Designing a minibinder against a Nocardia RNA polymerase subunit

Our target comes from Nocardia DNA-directed RNA polymerase subunit beta: MTSVAAEAQHPSSAAGPSALHTHCEFYRAHGIDARVQVDLGRLIVVANSRLAGLTMPAELATKVRNHLRARQIDLGPVISHPRSKRWTLLVTGNAPNDQVTCARLFRHQVALARSGTQIALPAPTEWHENLRYWVEPPTAPLPSGAVVAQAILDCVAPARQQ

We start from this 84-residue minibinder: MSSDFIQELKEALKNGKSPEDIASFLRAFAKEHDDDDVFELADELANADEASGPDLAEYIKSMMKSWEYDDDDFESLIRRIRRR

Predicted complex (target, then binder):
Amino acid sequence: MTSVAAEAQHPSSAAGPSALHTHCEFYRAHGIDARVQVDLGRLIVVANSRLAGLTMPAELATKVRNHLRARQIDLGPVISHPRSKRWTLLVTGNAPNDQVTCARLFRHQVALARSGTQIALPAPTEWHENLRYWVEPPTAPLPSGAVVAQAILDCVAPARQQ
Amino acid sequence: MSSDFIQELKEALKNGKSPEDIASFLRAFAKEHDDDDVFELADELANADEASGPDLAEYIKSMMKSWEYDDDDFESLIRRIRRR
């Protein structure tokens, strides 16, 4: 039987500057070039030629994960945004970013975080409900953005995915 | 109607507001409501070169509506955008 959370709350568990910097170093050690946004108390990574993000409804992301797993390809790091029920899939920065492809993705509520776009990362001391958390760990290797983008387009195509 | 917010936002974008300007108003709104999801929406929009104004306005409304913001909140945001 758990005794209660009668202990003094740990409001100091709010992300302080040193806790954010420490976790920033953890992300960087695993290839995610995280930055601290001190003004907002957040951790971000800025998309670039090595890393991008594909944000979509969680149901679609699950289909994409299953589609890729059937082809022996695992997703890399995956962030959940529980309030919007969306996942951000971190990928290498080679996803097609031409206007036609981005428009196709956007019609299915898929947003590509292209070079210069900030991607919010889970912070290790956040405990507020509905905050970001990892569905797939940040230590997973990044899959090809081109492969994942194509998998998304295949999953949203009419039946006969073959 | 829901088209009032979308139309006002489209007009703002035509009349000199950039997606980054809209993102700035969304960040202020997010801080006022202590809502990290609106912050994330603002970050998403700040570099939205390829989203057209019409699609951007509809996207913003759809996401905020999914977080249960209502017409009063939308009207408040539009007033802030107009006021500068």

Every structure and every effect on binding described here is a computational prediction, not a laboratory measurement.

The first design makes two binder mutations, D49Q in a loop and D55G in helix 4, and predicted affinity decreases. Beforehand, D49 grazes the target's R114 and D55 grazes its F106; afterwards, the binder cannot be placed with confidence. Glycine may loosen the helix, but either mutation could be responsible. The starting design remains the running best.

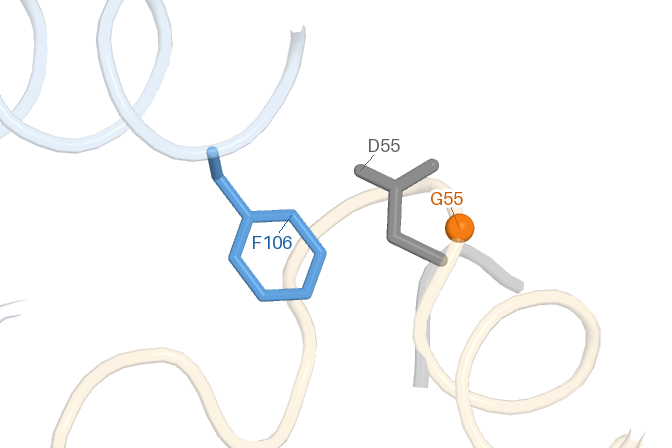
D55G near target F106, with the variant laid onto the earlier pose, the old side chain gray, the new residue orange and the target blue. Only one of the repeated predictions is pictured each time, with dashes for its possible hydrogen bonds; the text follows the consensus of the predictions, so the two can differ.

Next come D37E in helix 3 and E58R in helix 4. Predicted affinity increases. D37 lies against the target's R83 and forms a salt bridge with it; the longer glutamate keeps the packing but gives up the bridge. Binder position 58, previously without a steady partner, now brushes target R107. These contacts don't readily explain the gain, but both mutations go forward into the new running best.

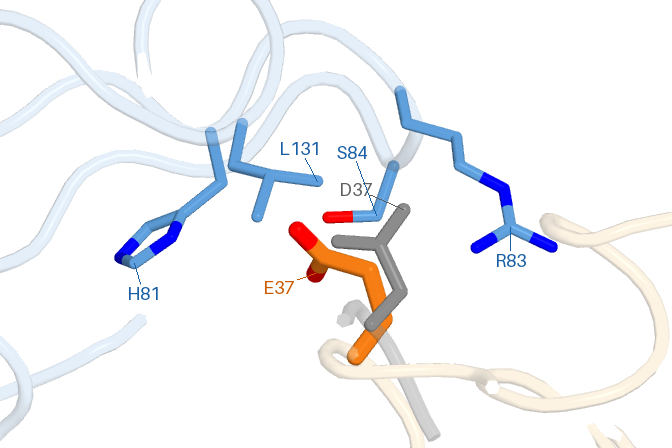
D37E with target residues H81, R83, S84 and L131.

With E37R and D55S, predicted affinity is essentially unchanged. The new arginine rests against target R83 and S84 despite its positive charge. D55, which in the running best forms a salt bridge with target R107, becomes a serine that retains only the packing on target F106. The binder's W67 also loses contact with target R83. Either neither acid is essential, or the effects offset each other. We keep neither mutation.

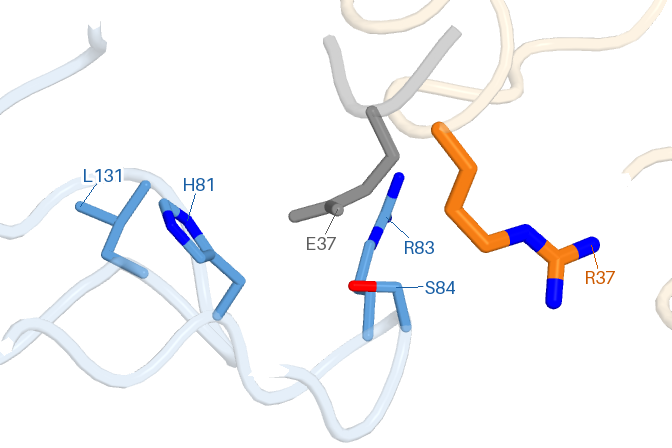
E37R with target residues H81, R83, S84 and L131.

Now take E37N alone: predicted affinity decreases sharply. The glutamate's packing against target R83 gives way to a complex with no reliable arrangement. Lost negative charge is an incomplete explanation, since arginine is tolerated in the previous design. Perhaps this position needs either a long side chain to lie along R83 or an acid to pair with it, and asparagine offers neither. E37 stays.

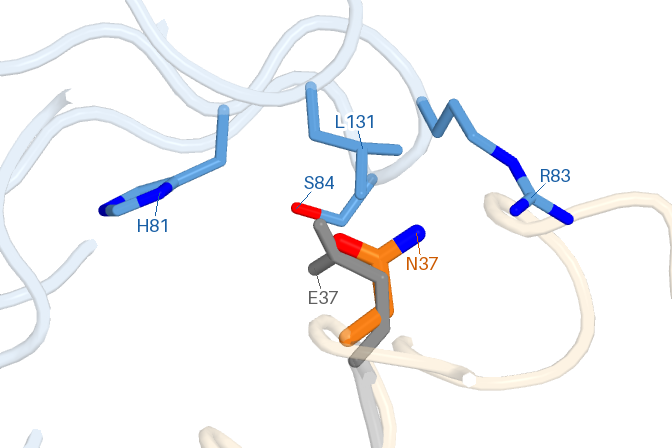
E37N with target residues H81, R83, S84 and L131.

Pairing D36S in helix 3 with W67L in helix 4 increases predicted affinity. Serine surrenders the aspartate's salt bridges to target R42 and R132 and its packing on target L131. Leucine, like tryptophan, sits against target R83 and S84, and its backbone now hydrogen bonds to R83. Elsewhere, binder A48, E50 and M63 gain packing on target F106, Q99 and S84, respectively. Smaller side chains may let the helices settle closer, though we cannot apportion the credit. This becomes the running best.

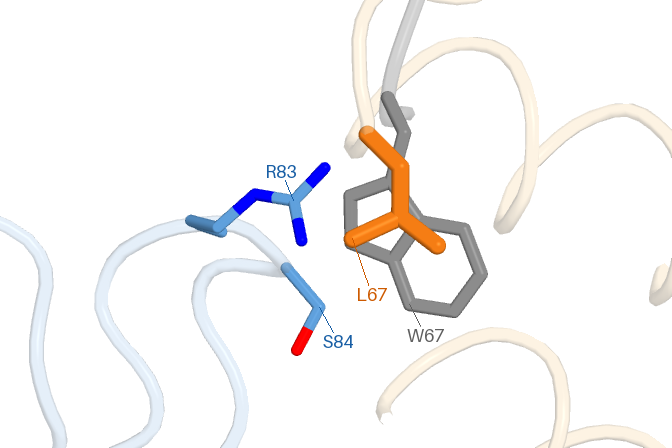
W67L beside the target's R83 and S84.

The next design introduces tyrosines, D35Y in a loop and L67Y, and predicted affinity decreases steeply. D35Y removes the acid that pairs with target R83, while L67Y puts a polar aromatic ring where leucine meets target R83 and S84. No dependable pose emerges. Tryptophan occupies position 67 in the starting binder, so bulk alone is a doubtful explanation, and the missing salt bridge may matter. Both mutations are dropped.

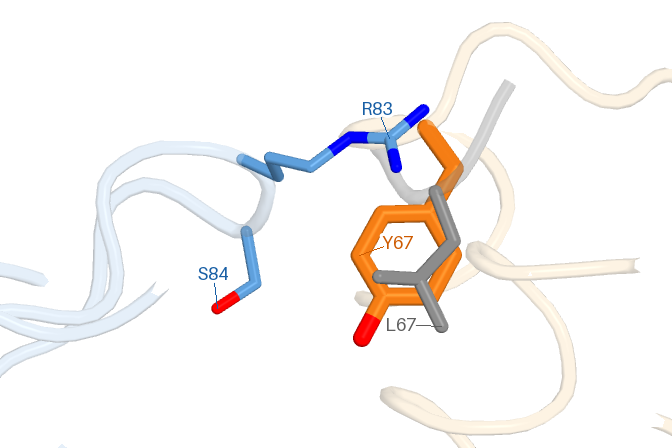
L67Y beside the target's R83 and S84.

D43E, in helix 3, leaves predicted affinity about where it is. The aspartate only skims target Q118, and the glutamate finds no consistent partner. A longer side chain with the same charge seems to matter little at so marginal a contact, and the running best stands.

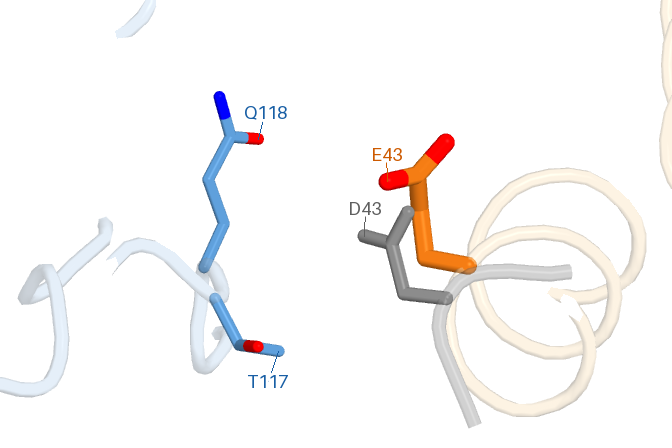
D43E near the target's T117 and Q118.

When F39R in helix 3 accompanies L67V, we see a large decrease in predicted affinity. F39 makes a hydrophobic contact with target L40, a poor partner for a charged arginine. Valine is shorter than the leucine that reaches target R83 and S84, and less suited to a helix. Either could hurt, but the variant's placement is too uncertain to show new contacts. Neither is retained.

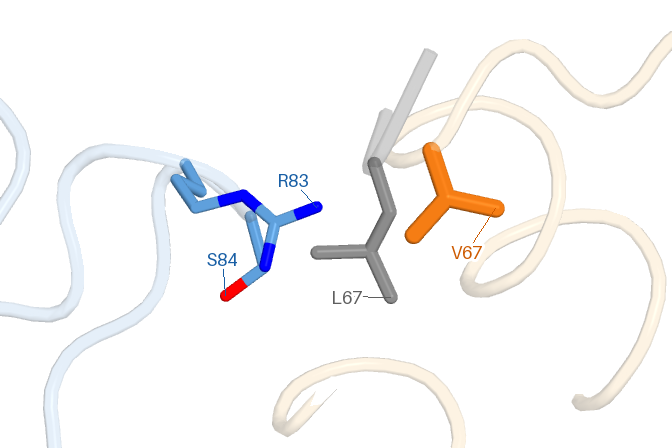
L67V near target R83 and S84, with the variant laid onto the earlier pose.

What about D43N with L67M? Predicted affinity decreases. Asparagine keeps the aspartate's faint contact with target Q118. Methionine preserves the backbone hydrogen bond to target R83 and the contact with S84, but no longer packs against R83, and binder M63 comes off target S84. Looser packing on this target loop is a plausible cause, although the lost charge may contribute. We keep D43 and L67.

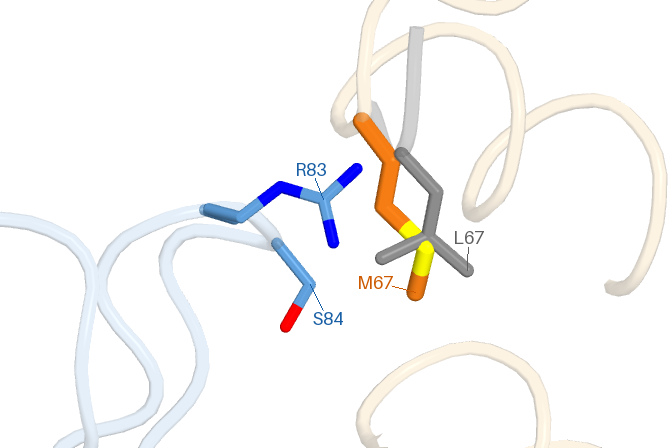
L67M beside the target's R83 and S84.

For L45I in helix 3 together with A51I in the following loop, predicted affinity decreases. Position 45 loses its light touch on target F106, while the enlarged side chain at 51 reaches target A103 as well as F106. Binder M63 loses contact with target S84. Extra bulk in one place may shift the binder at another, so a new contact need not be a gain. The design is set aside.

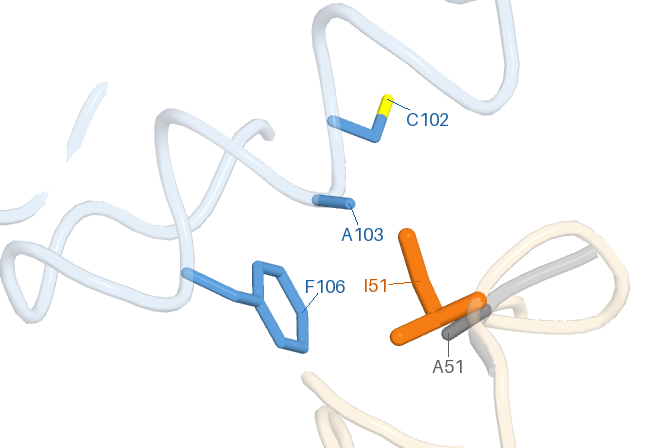
A51I near target C102, A103 and F106, with the old binder laid onto the new pose.

Now we combine S36G and D55K, and predicted affinity decreases greatly. S36 only grazes target R42 and R132, whereas D55 holds a salt bridge with target R107. The variant has no trustworthy pose, so we can only infer that lysine repels R107, that glycine destabilizes the binder's helix 3, or both. The running best is unchanged.

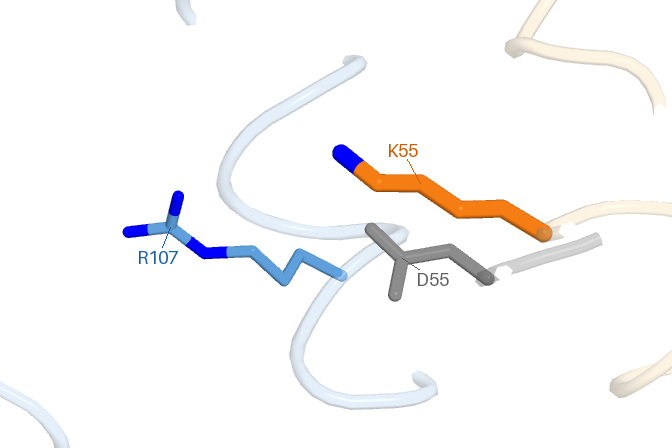
D55K beside the target's R107.

A single mutation in helix 3, E44H, increases predicted affinity. The glutamate forms a salt bridge with target R86; histidine instead lies against T55 and A111 in the target's strands. Meanwhile, target R86 trades its hydrogen bond with binder Y59 for one with binder S62. A ring that covers these small target side chains apparently serves better than the charge pair. H44 joins the running best.

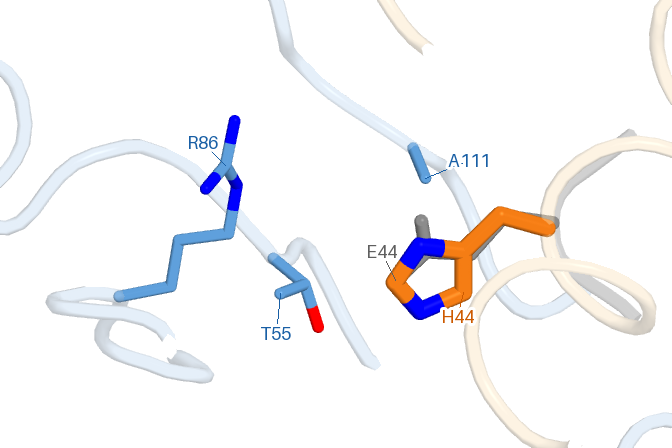
E44H with target residues T55, R86 and A111.

D35G and L67A come next, and predicted affinity decreases markedly. Glycine cannot make the aspartate's salt bridge to target R83, and alanine lacks most of the surface that leucine presents to target R83 and S84. The binder no longer docks convincingly, perhaps because both mutations take support from the same target loop. We carry neither forward.

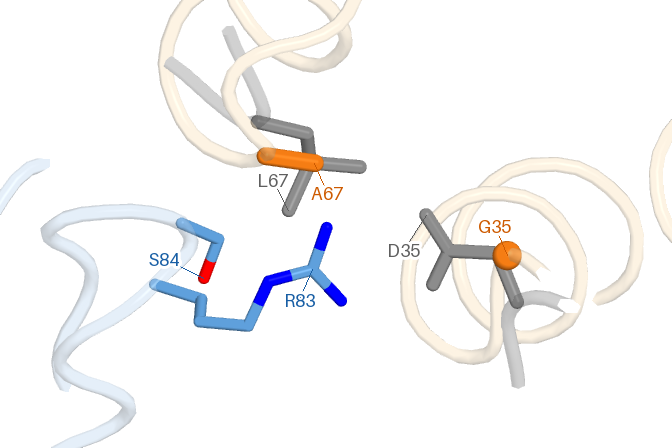
L67A and D35G near target R83 and S84, with the variant laid onto the earlier pose.

With S3E in helix 1 and D34K in a loop, predicted affinity holds roughly steady. Neither position has a lasting contact with the target before or after, which probably explains why even a charge reversal right beside binder D35 is tolerated. We stay with the running best.

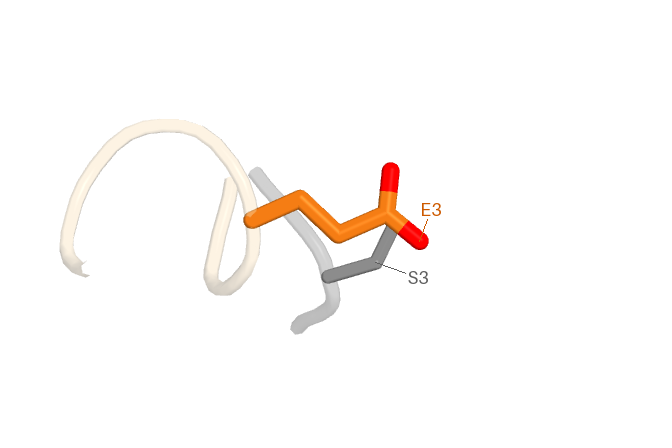
S3E, with no target residue close enough to be drawn.

Another design couples E37D with Y59I in helix 4. The result is a large decrease in predicted affinity. In the running best, E37 leans on target R83 and Y59 spreads across target F106, Q109 and A111; the variant cannot be positioned reliably. Since aspartate at 37 is compatible with the starting pose, suspicion falls on exchanging a broad ring for a branched isoleucine, though that mutation is not isolated. Both are discarded.

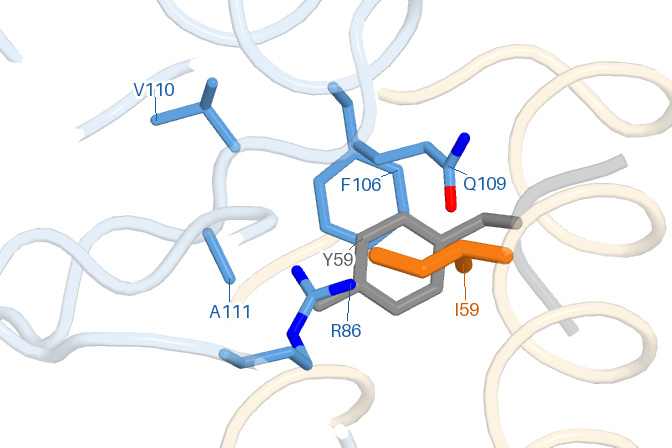
Y59I with target residues R86, F106, Q109, V110 and A111.

H44Y plus Y59F makes no appreciable difference to predicted affinity. Tyrosine at 44 covers target T55 and A111 just as histidine does, and phenylalanine at 59 still meets target F106, Q109 and A111. This suggests that the rings matter more than their particular polar groups. The running best keeps H44 and Y59.

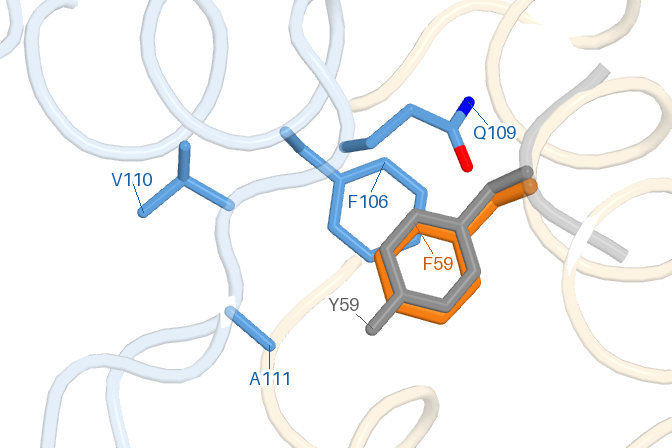
Y59F with target residues F106, Q109, V110 and A111.

Put A51Y together with D55R, and predicted affinity decreases substantially. Tyrosine adds target C102 to alanine's contact with F106, but arginine replaces the salt bridge to target R107 with neighboring positive charges. Binder S36 and E37 gain hydrogen bonds to target R132 and S84, respectively, while binder E40 loses its bridge to target R42 and binder N47 lets go of target R114. Repulsion, crowding or both may be shifting the interface. Neither mutation is adopted.

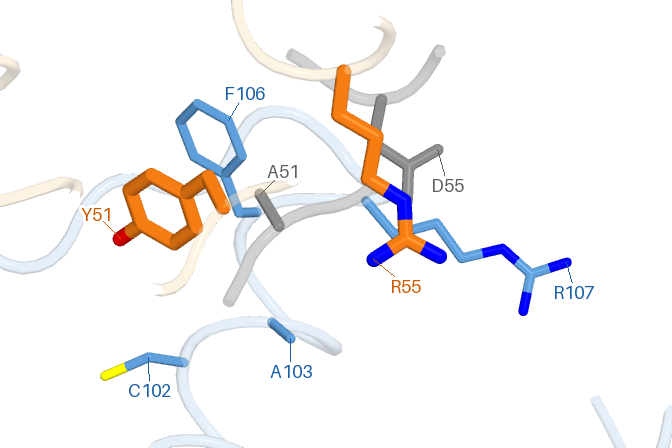
A51Y and D55R with target residues C102, A103, F106 and R107.

With L67K on its own, predicted affinity decreases sharply. Like leucine, lysine lies against target R83 and S84, but it brings a positive charge close to R83. Binder E37 stops packing on that arginine, and binder N47 loses its hold on target R114. New hydrogen bonds, from binder E37 to target S84 and from binder H44 to the backbone of target L112, evidently don't compensate. Repulsion is the likely cause, and L67 stays.

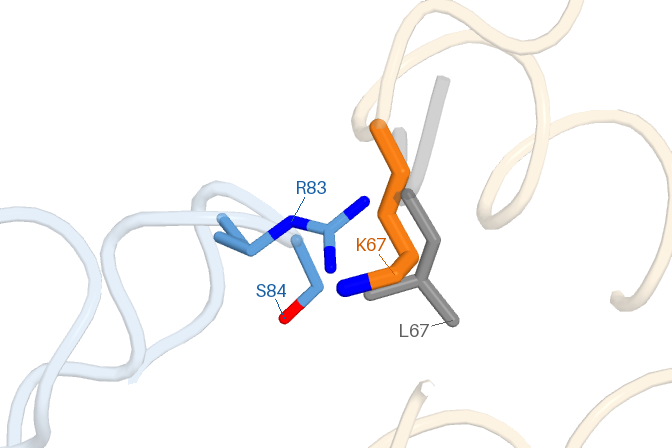
L67K beside the target's R83 and S84.

The best design overall therefore carries D36S, D37E, E44H, E58R and W67L. It shows a large increase in predicted affinity over the start, and its interface is modelled with confidence. Here is its sequence: MSSDFIQELKEALKNGKSPEDIASFLRAFAKEHDDSEVFELADHLANADEASGPDLARYIKSMMKSLEYDDDDFESLIRRIRRR

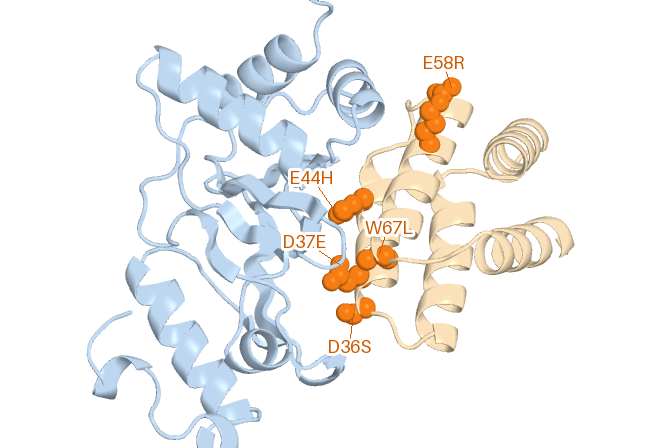
The whole final complex, with the target pale blue, the binder pale orange and the side chains that differ from the start as orange spheres.

So what does this target want from a binder? The predictions favor acids facing several of its arginines: binder D35 with target R83, binder E40 with target R42 and R132, and binder D55 with target R107. Yet salt bridges are not all worth keeping, since those at binder positions 36, 37 and 44 disappear as predicted affinity increases.

The predictions also favor rings at binder positions 44 and 59, with histidine or tyrosine over target T55 and A111, and tyrosine or phenylalanine over target F106, Q109 and A111. The binder's nonpolar L45, A48, A51 and L56 gather around target F106, while its N47 hydrogen bonds to target R114 and the L112 backbone, and its S62 and S66 to target R86. At the target's R83 and S84 loop, the favored binder residues are glutamate at 37 and leucine at 67, supported by M63.

The clearest things to avoid in the binder are lysine at 67 and asparagine at 37, each of which decreases predicted affinity by itself. With less certainty, because the mutations come in pairs, the predictions also disfavor a positive charge or glycine at 55, bulk at 51, and losing the acid at 35 or the rings at 39 and 59.